# Minibinder on an RlpA-like double-psi beta-barrel domain

## The surface under the binder

The binder covers a patch of mixed character: a few exposed hydrophobic side chains on strands and loops, a cluster of acidic residues, and loops rich in polar side chains and open backbone. The target is the RlpA-like protein double-psi beta-barrel domain-containing protein from Agaricomycetidae. The binder is a 93-residue minibinder that touches it with two helices, helix 1 and helix 3.

Target sequence: MVAKVLRGLTFVLSVSFWSTGVLGALEDINEIQSRDVPTPGQPVSGGFATYFSQNGLAGACGQVHADSALIAAMDIAIFSNSLCGQLVRITNTQNQKNVTVAIADECSTCQNAESIDLSLGAFEAIADLEQGTVPIMWTLL

Starting binder sequence: QHVSEQDIQELETRLAMLENRLQDAYRYARENGGDGDEDIEDVMEDAMNADDEDADEETRRRHQFYRKQANRIENLYFIIYPRRRRIAEALAQ

A model of the two together, with the target as the first chain:
Amino acid sequence: MVAKVLRGLTFVLSVSFWSTGVLGALEDINEIQSRDVPTPGQPVSGGFATYFSQNGLAGACGQVHADSALIAAMDIAIFSNSLCGQLVRITNTQNQKNVTVAIADECSTCQNAESIDLSLGAFEAIADLEQGTVPIMWTLL
Amino acid sequence: QHVSEQDIQELETRLAMLENRLQDAYRYARENGGDGDEDIEDVMEDAMNADDEDADEETRRRHQFYRKQANRIENLYFIIYPRRRRIAEALAQ
């Protein structure tokens, strides 16, 4: 029964609807599904933390947070709306301070996939703002 | 305090990475905003000053896009300026 449903749907839709441009939509879905989301509990290293203020502009998860809220913007290679509200524990590898934050936004200009843009409150929990950027490791919880 | 030559090189490397991020942010705003070859700083400033009360939905979305990009660029400058200052101070010692 499972093979019937999956093959029936895929075969009928793919063959019957080729003239509707369904392939383009499937390609977009496949591209989204291939994002490299790290395994919960697995440490991620090689990234840097920076900081941001929303200044009243909602993030990709749709909410506006105070600067004191503990939130993060994740690199676009990792981010999807399904991650909104998920928790990340972030450790500054220079001083071993850590903070746990909720994912609230995507970062289109992060340095690499391992880098995280932190709210002011989250960054201040692990670093001085005058440092600007610090090396980190992190774990999706 | 005295800043070593090696410390200055590390600061410069980190600054170059941040400057590349800033250029990437400007390029992203230019390429995704739909206003072509207009001066991107003028376009973002216009969006930040705009009154969206009577704007249609497409104009409102475009202004929201530029406001968010302007905010990202401002956040990057906030990080970059103290590092530029630290390097300038270290070279003056």
């Amino acid at each position: 029964m499972v093979a019937k449903v999956l093959r029936g749907l895929t075969f009928v839709l793919s063959v019957s609807f080729w003239s509707t441009g369904v392939l383009g939509a499937l390609e977009d879905i496949n591209e989204i599904q291939s994002r490299d989301v790290p395994t919960p509990g697995q440490p991620v290293s090689g990234g840097f933390a920076t900081y941001f203020s929303q200044n009243g502009l909602a993030g990709a998860c749709g909410q506006v947070h105070a600067d004191s809220a503990l939130i993060a913007a994740m690199d676009i290679a990792i981010f999807s709306n399904s991650l909104c509200g998920q928790l990340v524990r972030i450790t500054n590898t220079q001083n071993q301070k850590n903070v746990t934050v909720a994912i609230a936004d995507e970062c289109s200009t992060c340095q690499n996939a391992e880098s995280i843009d932190l709210s002011l409150g989250a960054f201040e929990a692990i670093a001085d703002l005058e440092q600007g950027t610090v090396p980190i490791m992190w774990t999706l919880l | 305090q005295h800043v070593s030559e090696q410390d200055i090189q590390e600061l410069e490397t980190r600054l170059a990475m941040l400057e590349n991020r800033l250029q990437d942010a400007y390029r992203y705003a230019r390429e995704n905003g739909g206003d072509g070859d207009e001066d991107i700083e003028d376009v973002m400033e216009d969006a930040m000053n705009a009154d969206d009360e009577d704007a249609d939905e497409e104009t409102r979305r475009r202004h929201q896009f530029y406001r968010k990009q302007a905010n990202r660029i401002e956040n990057l400058y906030f990080i970059i300026y103290p590092r530029r200052r630290r390097i300038a101070e270290a070279l003056a010692q």

Structures and outcomes here are computed, not measured: each change in binding reflects how a structure prediction model rates that variant's interface. Whether any of these designs really binds is unknown.

In the starting model, the binder's helix 1 runs past target residues F48, T50 and S108 to Q111. M17 packs against F48 and Q111, and R21 hydrogen-bonds to T50 and to the backbone of T109. Helix 3 covers the rest. K68 forms a salt bridge with D105, N71 and N75 hold the loop from S53 to L57 and neighboring F52, and I79 rests on T50, Y51 and G132. Further along, R83 and R86 reach the backbone of Q131 and E130. This design is the first baseline.

## Arginines facing F48 and S108

The first mutant carries R72->H on helix 3. If R72->H is applied to the binder, binding is predicted to go down, and the baseline stays. In the baseline, R72 hydrogen-bonds to the target's S108. The model finds no reliable placement for the mutant, so H72's own contacts are unknown. A likely reason is that histidine is shorter than arginine and mostly uncharged at neutral pH, a poorer fit for a polar, acidic neighborhood.

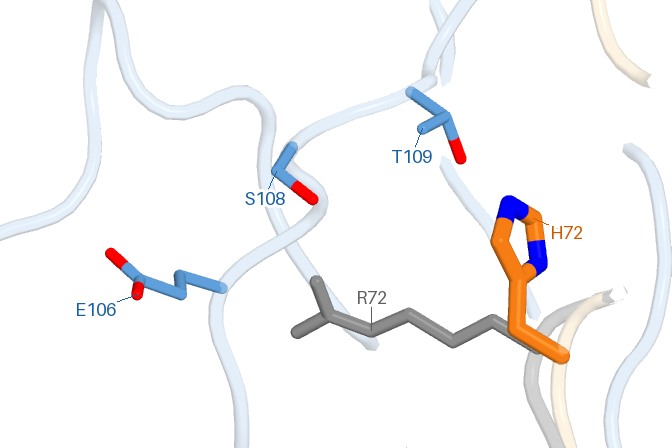
R72->H on the binder near target residues E106, S108 and T109, with the old side chain gray, the new one orange and the target blue. Here and below, any dashes link polar atoms that lie close in one sampled model; only those that persist from model to model count as bonds in the text.

The next mutant pairs R14->Y on helix 1 with I79->M on helix 3. Swapping in both is predicted to leave the binder a weaker binder of the target, so the baseline is unchanged. R14 makes only marginal contact with F48 and T133, while I79 packs on T50, Y51 and G132. Both new side chains lack a trustworthy pose. Tyrosine gives up arginine's charge and methionine is more flexible than isoleucine, but the pair cannot show which change matters.

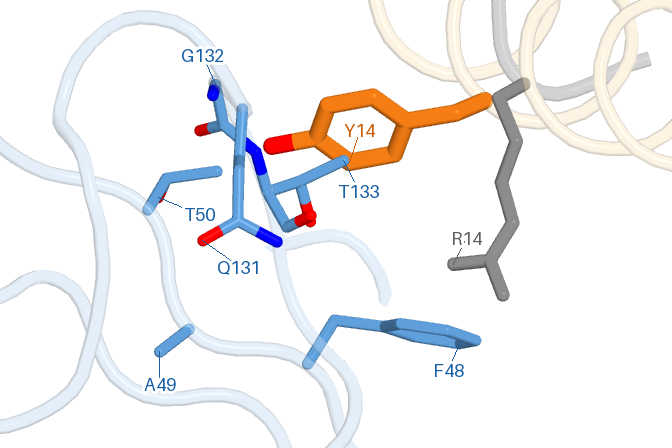
R14->Y laid onto the baseline pose, beside target residues F48, T50, G132 and T133.

R14->M and R72->M come together in the following mutant. Within the binder, this double change is predicted to decrease its affinity for the target, and the baseline is kept. R14 again starts with slight contact to F48 and T133, and R72 with its hydrogen bond to S108. Methionine cannot replace that bond through its side chain, which plausibly contributes. The mutant's interface is not confidently modelled, and the two changes are not separated.

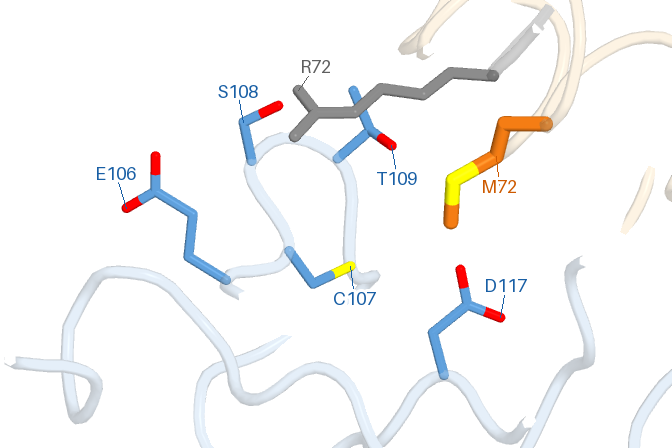
R72->M laid onto the baseline pose, near target residues E106, S108, T109 and D117.

## The middle of helix 3, from D105 to the S53–L57 loop

This mutant combines K68->Y and F78->D. Due to these changes, the interaction is predicted to be undermined; the baseline holds. K68 is the salt-bridge partner of the target's D105, and F78 only grazes Y51. Tyrosine has no positive charge to offer D105, a probable part of the loss. How Y68 and D78 would sit is unclear, and the share due to F78->D is unknown.

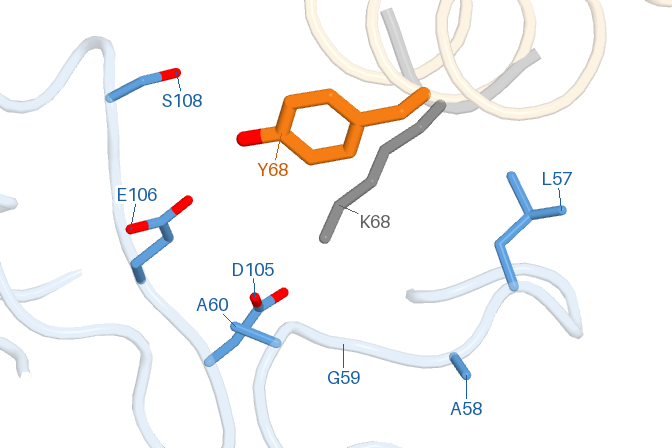
K68->Y laid onto the baseline pose, facing target residues D105, L57 and A58.

A25->E on helix 1 is tried with N75->G on helix 3. If both are applied to the binder, binding is predicted to go down, and the baseline remains in place. A25 sits lightly against T109. N75 does more, packing on F52 and hydrogen-bonding to the backbone of S53. Glycine has no side chain with which to do either, so losing N75 may hurt. The model gives no dependable contacts for E25 or G75, and the pair leaves the cause open.

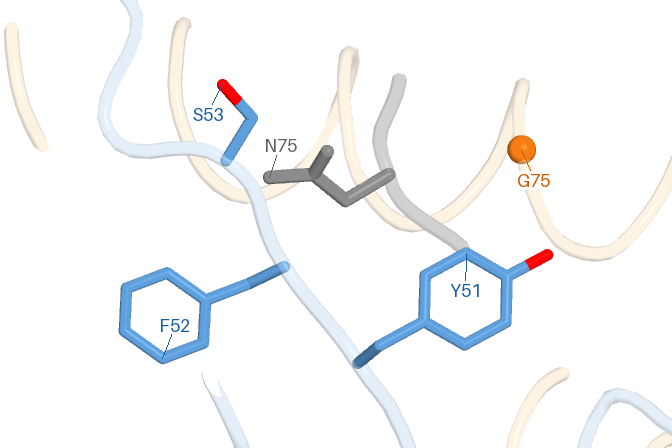
N75->G laid onto the baseline pose, next to target residues Y51, F52 and S53.

Two neighbors on the same face change next: N71->H and N75->V. Swapping them in is predicted to leave the binder a weaker binder of the target, and the baseline does not move. N71 hydrogen-bonds to N55 and to the backbone of S53 while packing on N55 and L57; N75 adds its own bond to the S53 backbone. Valine's side chain cannot hydrogen-bond, and histidine is bulkier than asparagine. Either could disturb this polar loop contact, though the new arrangement is not resolved.

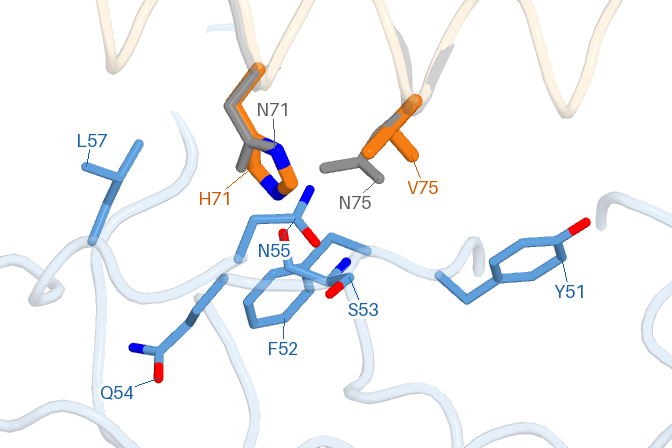
N71->H and N75->V laid onto the baseline pose, over target residues F52, S53, N55 and L57.

K68->E and E74->K swap the charges at two helix 3 positions. Within the binder, this pair of changes is predicted to decrease its affinity for the target, so the baseline stands. K68 starts in its salt bridge with D105, and E74 has little more than a brush with N55. Glutamate would place a negative charge near the negative D105, a plausible source of repulsion. No firm pose supports the detail, and E74->K is not tested alone.

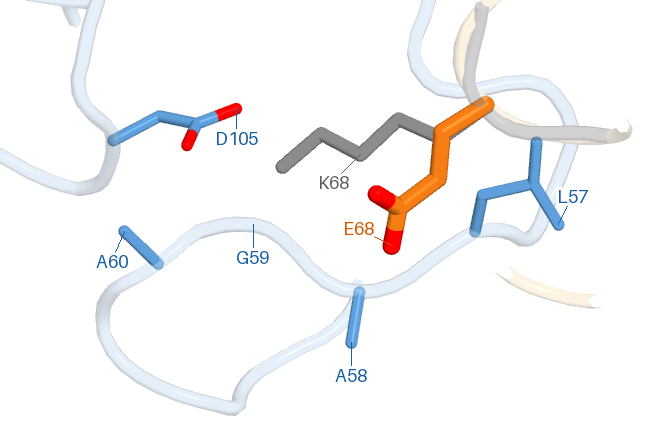
K68->E laid onto the baseline pose, opposite target residue D105 and near L57 and A58.

The next mutant has K68->R and N71->T. Due to these changes, the interaction is predicted to be undermined, and the baseline carries on. Arginine keeps the positive charge that pairs with D105, so charge alone does not account for this result. Threonine is smaller than asparagine and lacks its amide group, which may weaken the contacts with S53, N55 and L57. That remains a guess, because the mutant has no settled interface and the changes arrive together.

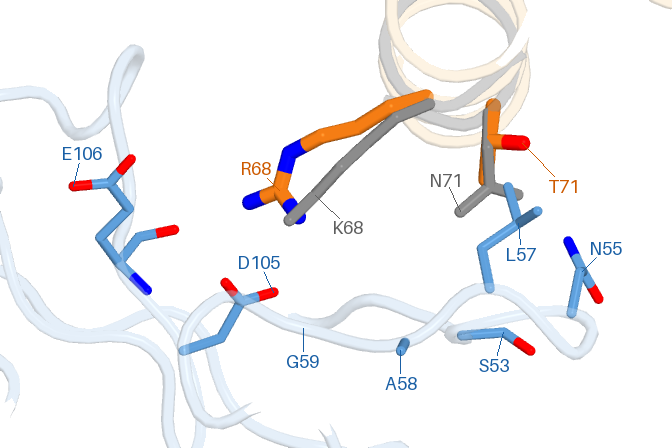
K68->R and N71->T laid onto the baseline pose, near target residues D105, S53, N55 and L57.

## Helix 1 at T109, and the far end of helix 3

R21->Q on helix 1 is paired with R72->Y on helix 3. If both are applied to the binder, binding is predicted to go down, and the baseline is retained. R21 hydrogen-bonds to T50 and the backbone of T109, and packs on T109, C110 and Q111; R72 hydrogen-bonds to S108. Both changes remove a positive charge close to acidic target residues, which may be costly. The mutant's contacts cannot be read with confidence, nor can the loss be assigned to one position.

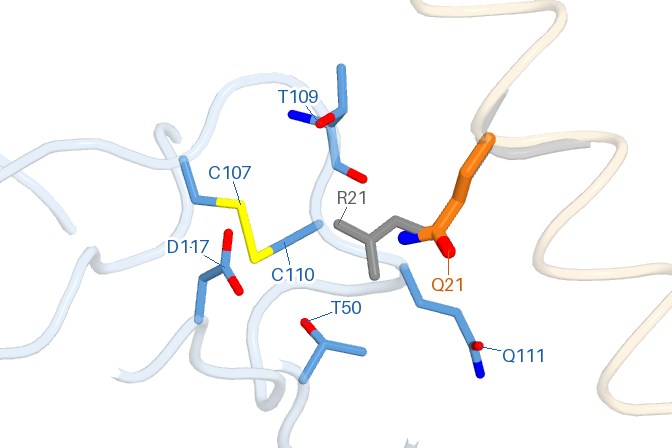
R21->Q laid onto the baseline pose, among target residues T50, T109, C110, Q111 and D117.

F78->P and R83->Q both fall on helix 3. Swapping in this pair is predicted to leave the binder a stronger binder of the target, and the mutant becomes the new baseline. The contacts hardly change: P78 still only skims Y51, and Q83 keeps the hydrogen bond to the backbone of Q131 that R83 made. They do not explain the gain, which is surprising given that proline usually disfavors a helix interior. Neither change can be credited alone.

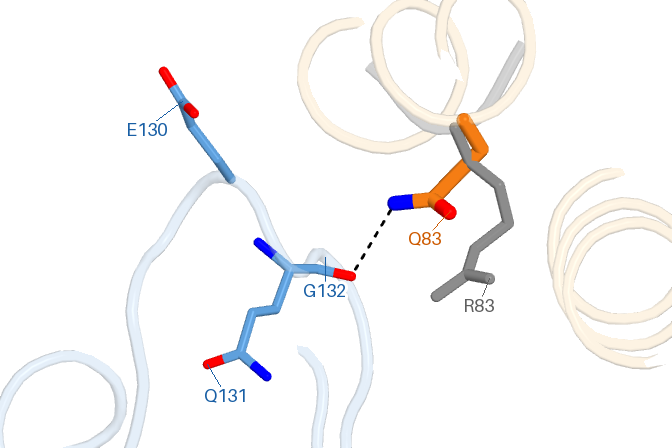
R83->Q with the old binder laid onto the new pose, near target residues E130, Q131 and G132.

A25->S is a single change on helix 1. Within the binder, it is predicted to increase its affinity for the target, and it is carried forward into the baseline. A25 has only faint contact with T109, whereas S25 hydrogen-bonds to T109 and packs on it. Serine is nearly as small as alanine but adds a hydroxyl, which probably suits the polar threonine.

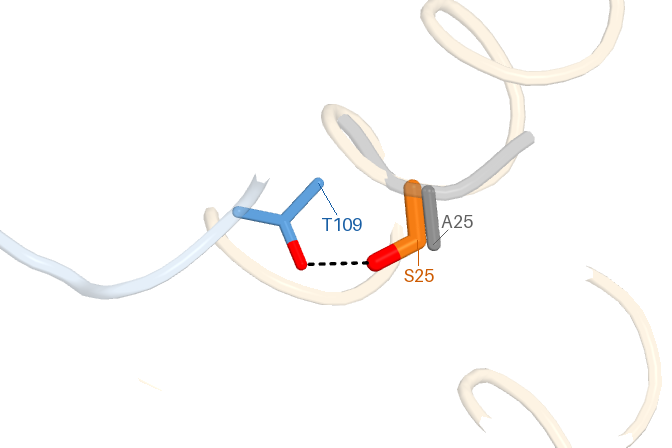
A25->S on the binder beside target residue T109.

D35->G, in a loop, comes with P82->L on helix 3. Due to these changes, the interaction is predicted to be reinforced, and this mutant becomes the baseline. Position 35 has no lasting target contact before or after. P82 has none either, but L82 packs on E130. Nearby, R85 gains a salt bridge with E130, and R86 packs on Q131 and hydrogen-bonds to its backbone, while Q83 loses its bond there. The added contacts around L82 offer a likely reason, but D35->G is not isolated.

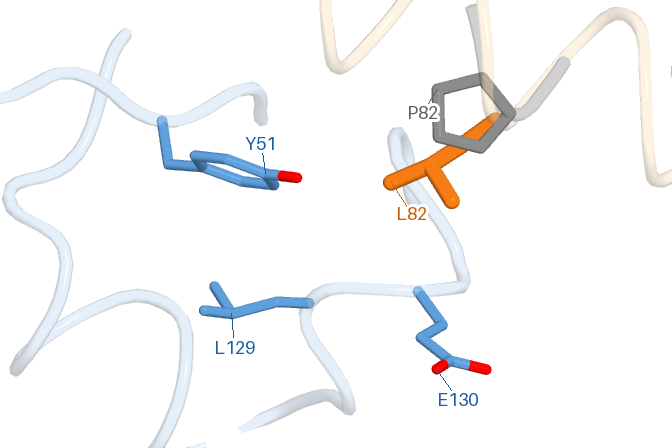
P82->L with the old binder laid onto the new pose, near target residues Y51, L129 and E130.

## The T133 edge and the binder's outward-facing positions

L18->W on helix 1 is combined with E45->L on helix 2. If both are applied to the binder, binding is predicted to go down by a large margin, and the baseline stays put. L18 packs on T133; W18 spreads over T50, G132 and T133. Yet the whole pose shifts: R14 no longer packs on F48, R21 leaves C110, and S25 loses its hydrogen bond to T109. Tryptophan's bulk may be what displaces the helix. Position 45 touches nothing steadily in either version.

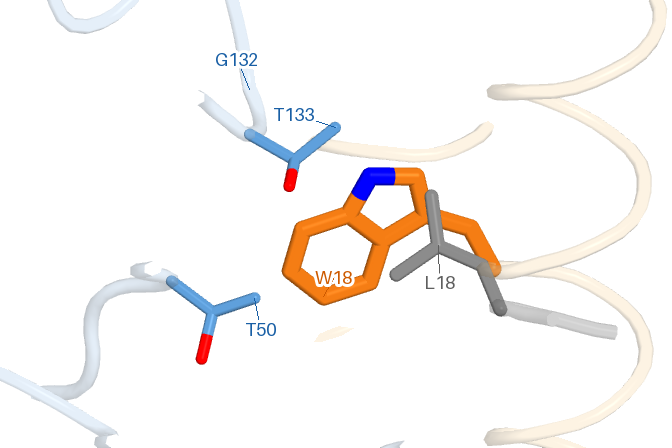
L18->W on the binder against target residues T50, G132 and T133.

E41->Q changes helix 2 alone. Swapping it in is predicted to leave the binder an equally good binder of the target, and the baseline is not replaced. Neither side chain holds a steady target contact, so removing the charge has little to act on. S25 gains some packing on T109, without a visible benefit.

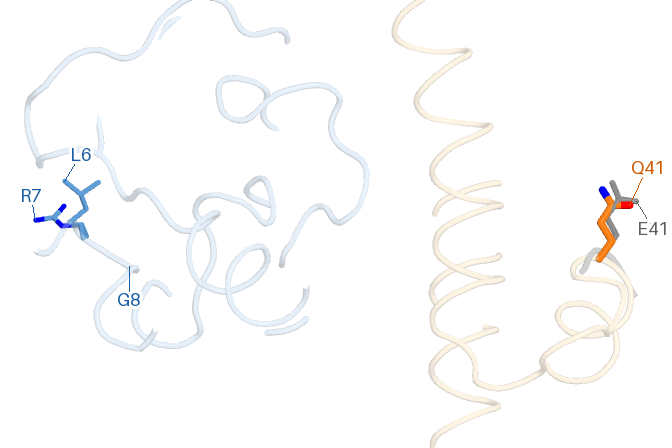
E41->Q on the binder, with target residues L6, R7 and G8 nearby.

E45->N is also a lone change on helix 2. Within the binder, it is predicted not to alter its affinity for the target, and the baseline persists. Position 45 lacks a lasting partner on the target with either residue, which fits the flat result.

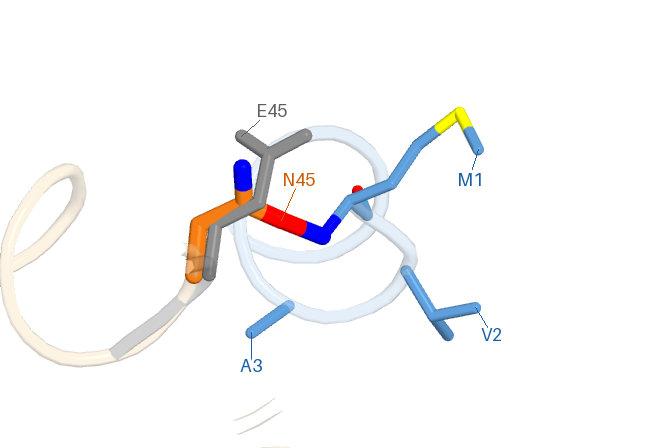
E45->N on the binder, with target residues M1, V2 and A3 nearby.

Y26->F removes a hydroxyl from helix 1. Due to this change, the interaction is predicted to be undisturbed, and the baseline is kept. Neither Y26 nor F26 makes a steady contact with the target, so the hydroxyl has no evident role at the interface.

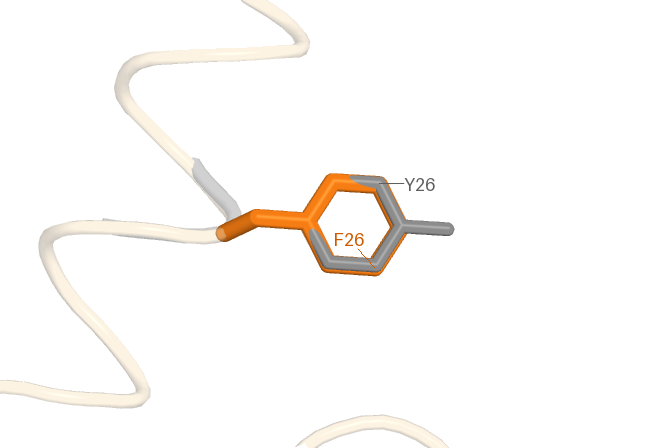
Y26->F with the old binder laid onto the new pose, where no target residue lies close enough to be drawn.

## The best design

The best design overall is the mutant that added D35->G and P82->L to F78->P, R83->Q and A25->S. Its predicted binding is far better than the starting design's, and its modelled interface is confident. R21 now also pairs with D117, and R72 with D105.

Final binder sequence: QHVSEQDIQELETRLAMLENRLQDSYRYARENGGGGDEDIEDVMEDAMNADDEDADEETRRRHQFYRKQANRIENLYPIIYLQRRRIAEALAQ

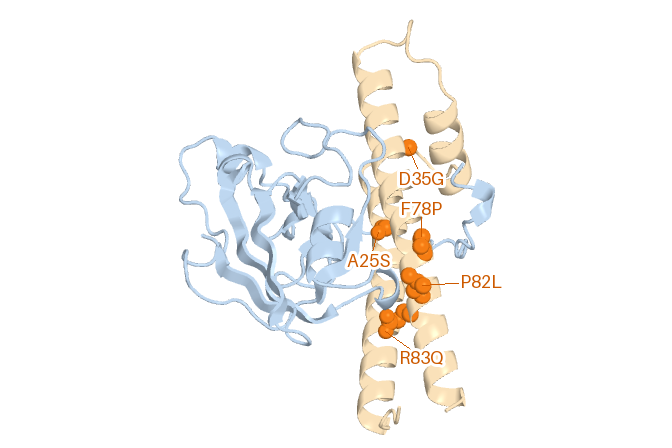
The whole final complex, with the target pale blue, the binder pale orange and the changed side chains as orange spheres.

## What this target wants from a binder

The predictions favor positive side chains opposite the acidic residues D105, D117 and E130: K68 and R72 at the first, R21 at the second, R85 at the third. R72->H alone weakens predicted binding, the clearest case for arginine there. Losses at K68 and R21 fit the same picture but always come with a second change, and K68->R shows that positive charge does not guarantee a good result.

The S53–L57 loop and F52 appear to suit the compact, polar asparagines N71 and N75. Every replacement tried there loses, though always in a pair. At T109, a small hydroxyl side chain is favored: A25->S is the one gain that rests on a single change.

Hydrophobic contacts should fit closely. M17 on F48, I79 on T50 and Y51, L18 on T133 and L82 on E130 all belong to the best model. Tryptophan at 18 looks risky, with the caveat that E45->L accompanies it. Away from the interface, E41->Q, E45->N and Y26->F are predicted to be neutral, so those positions leave room for other design needs.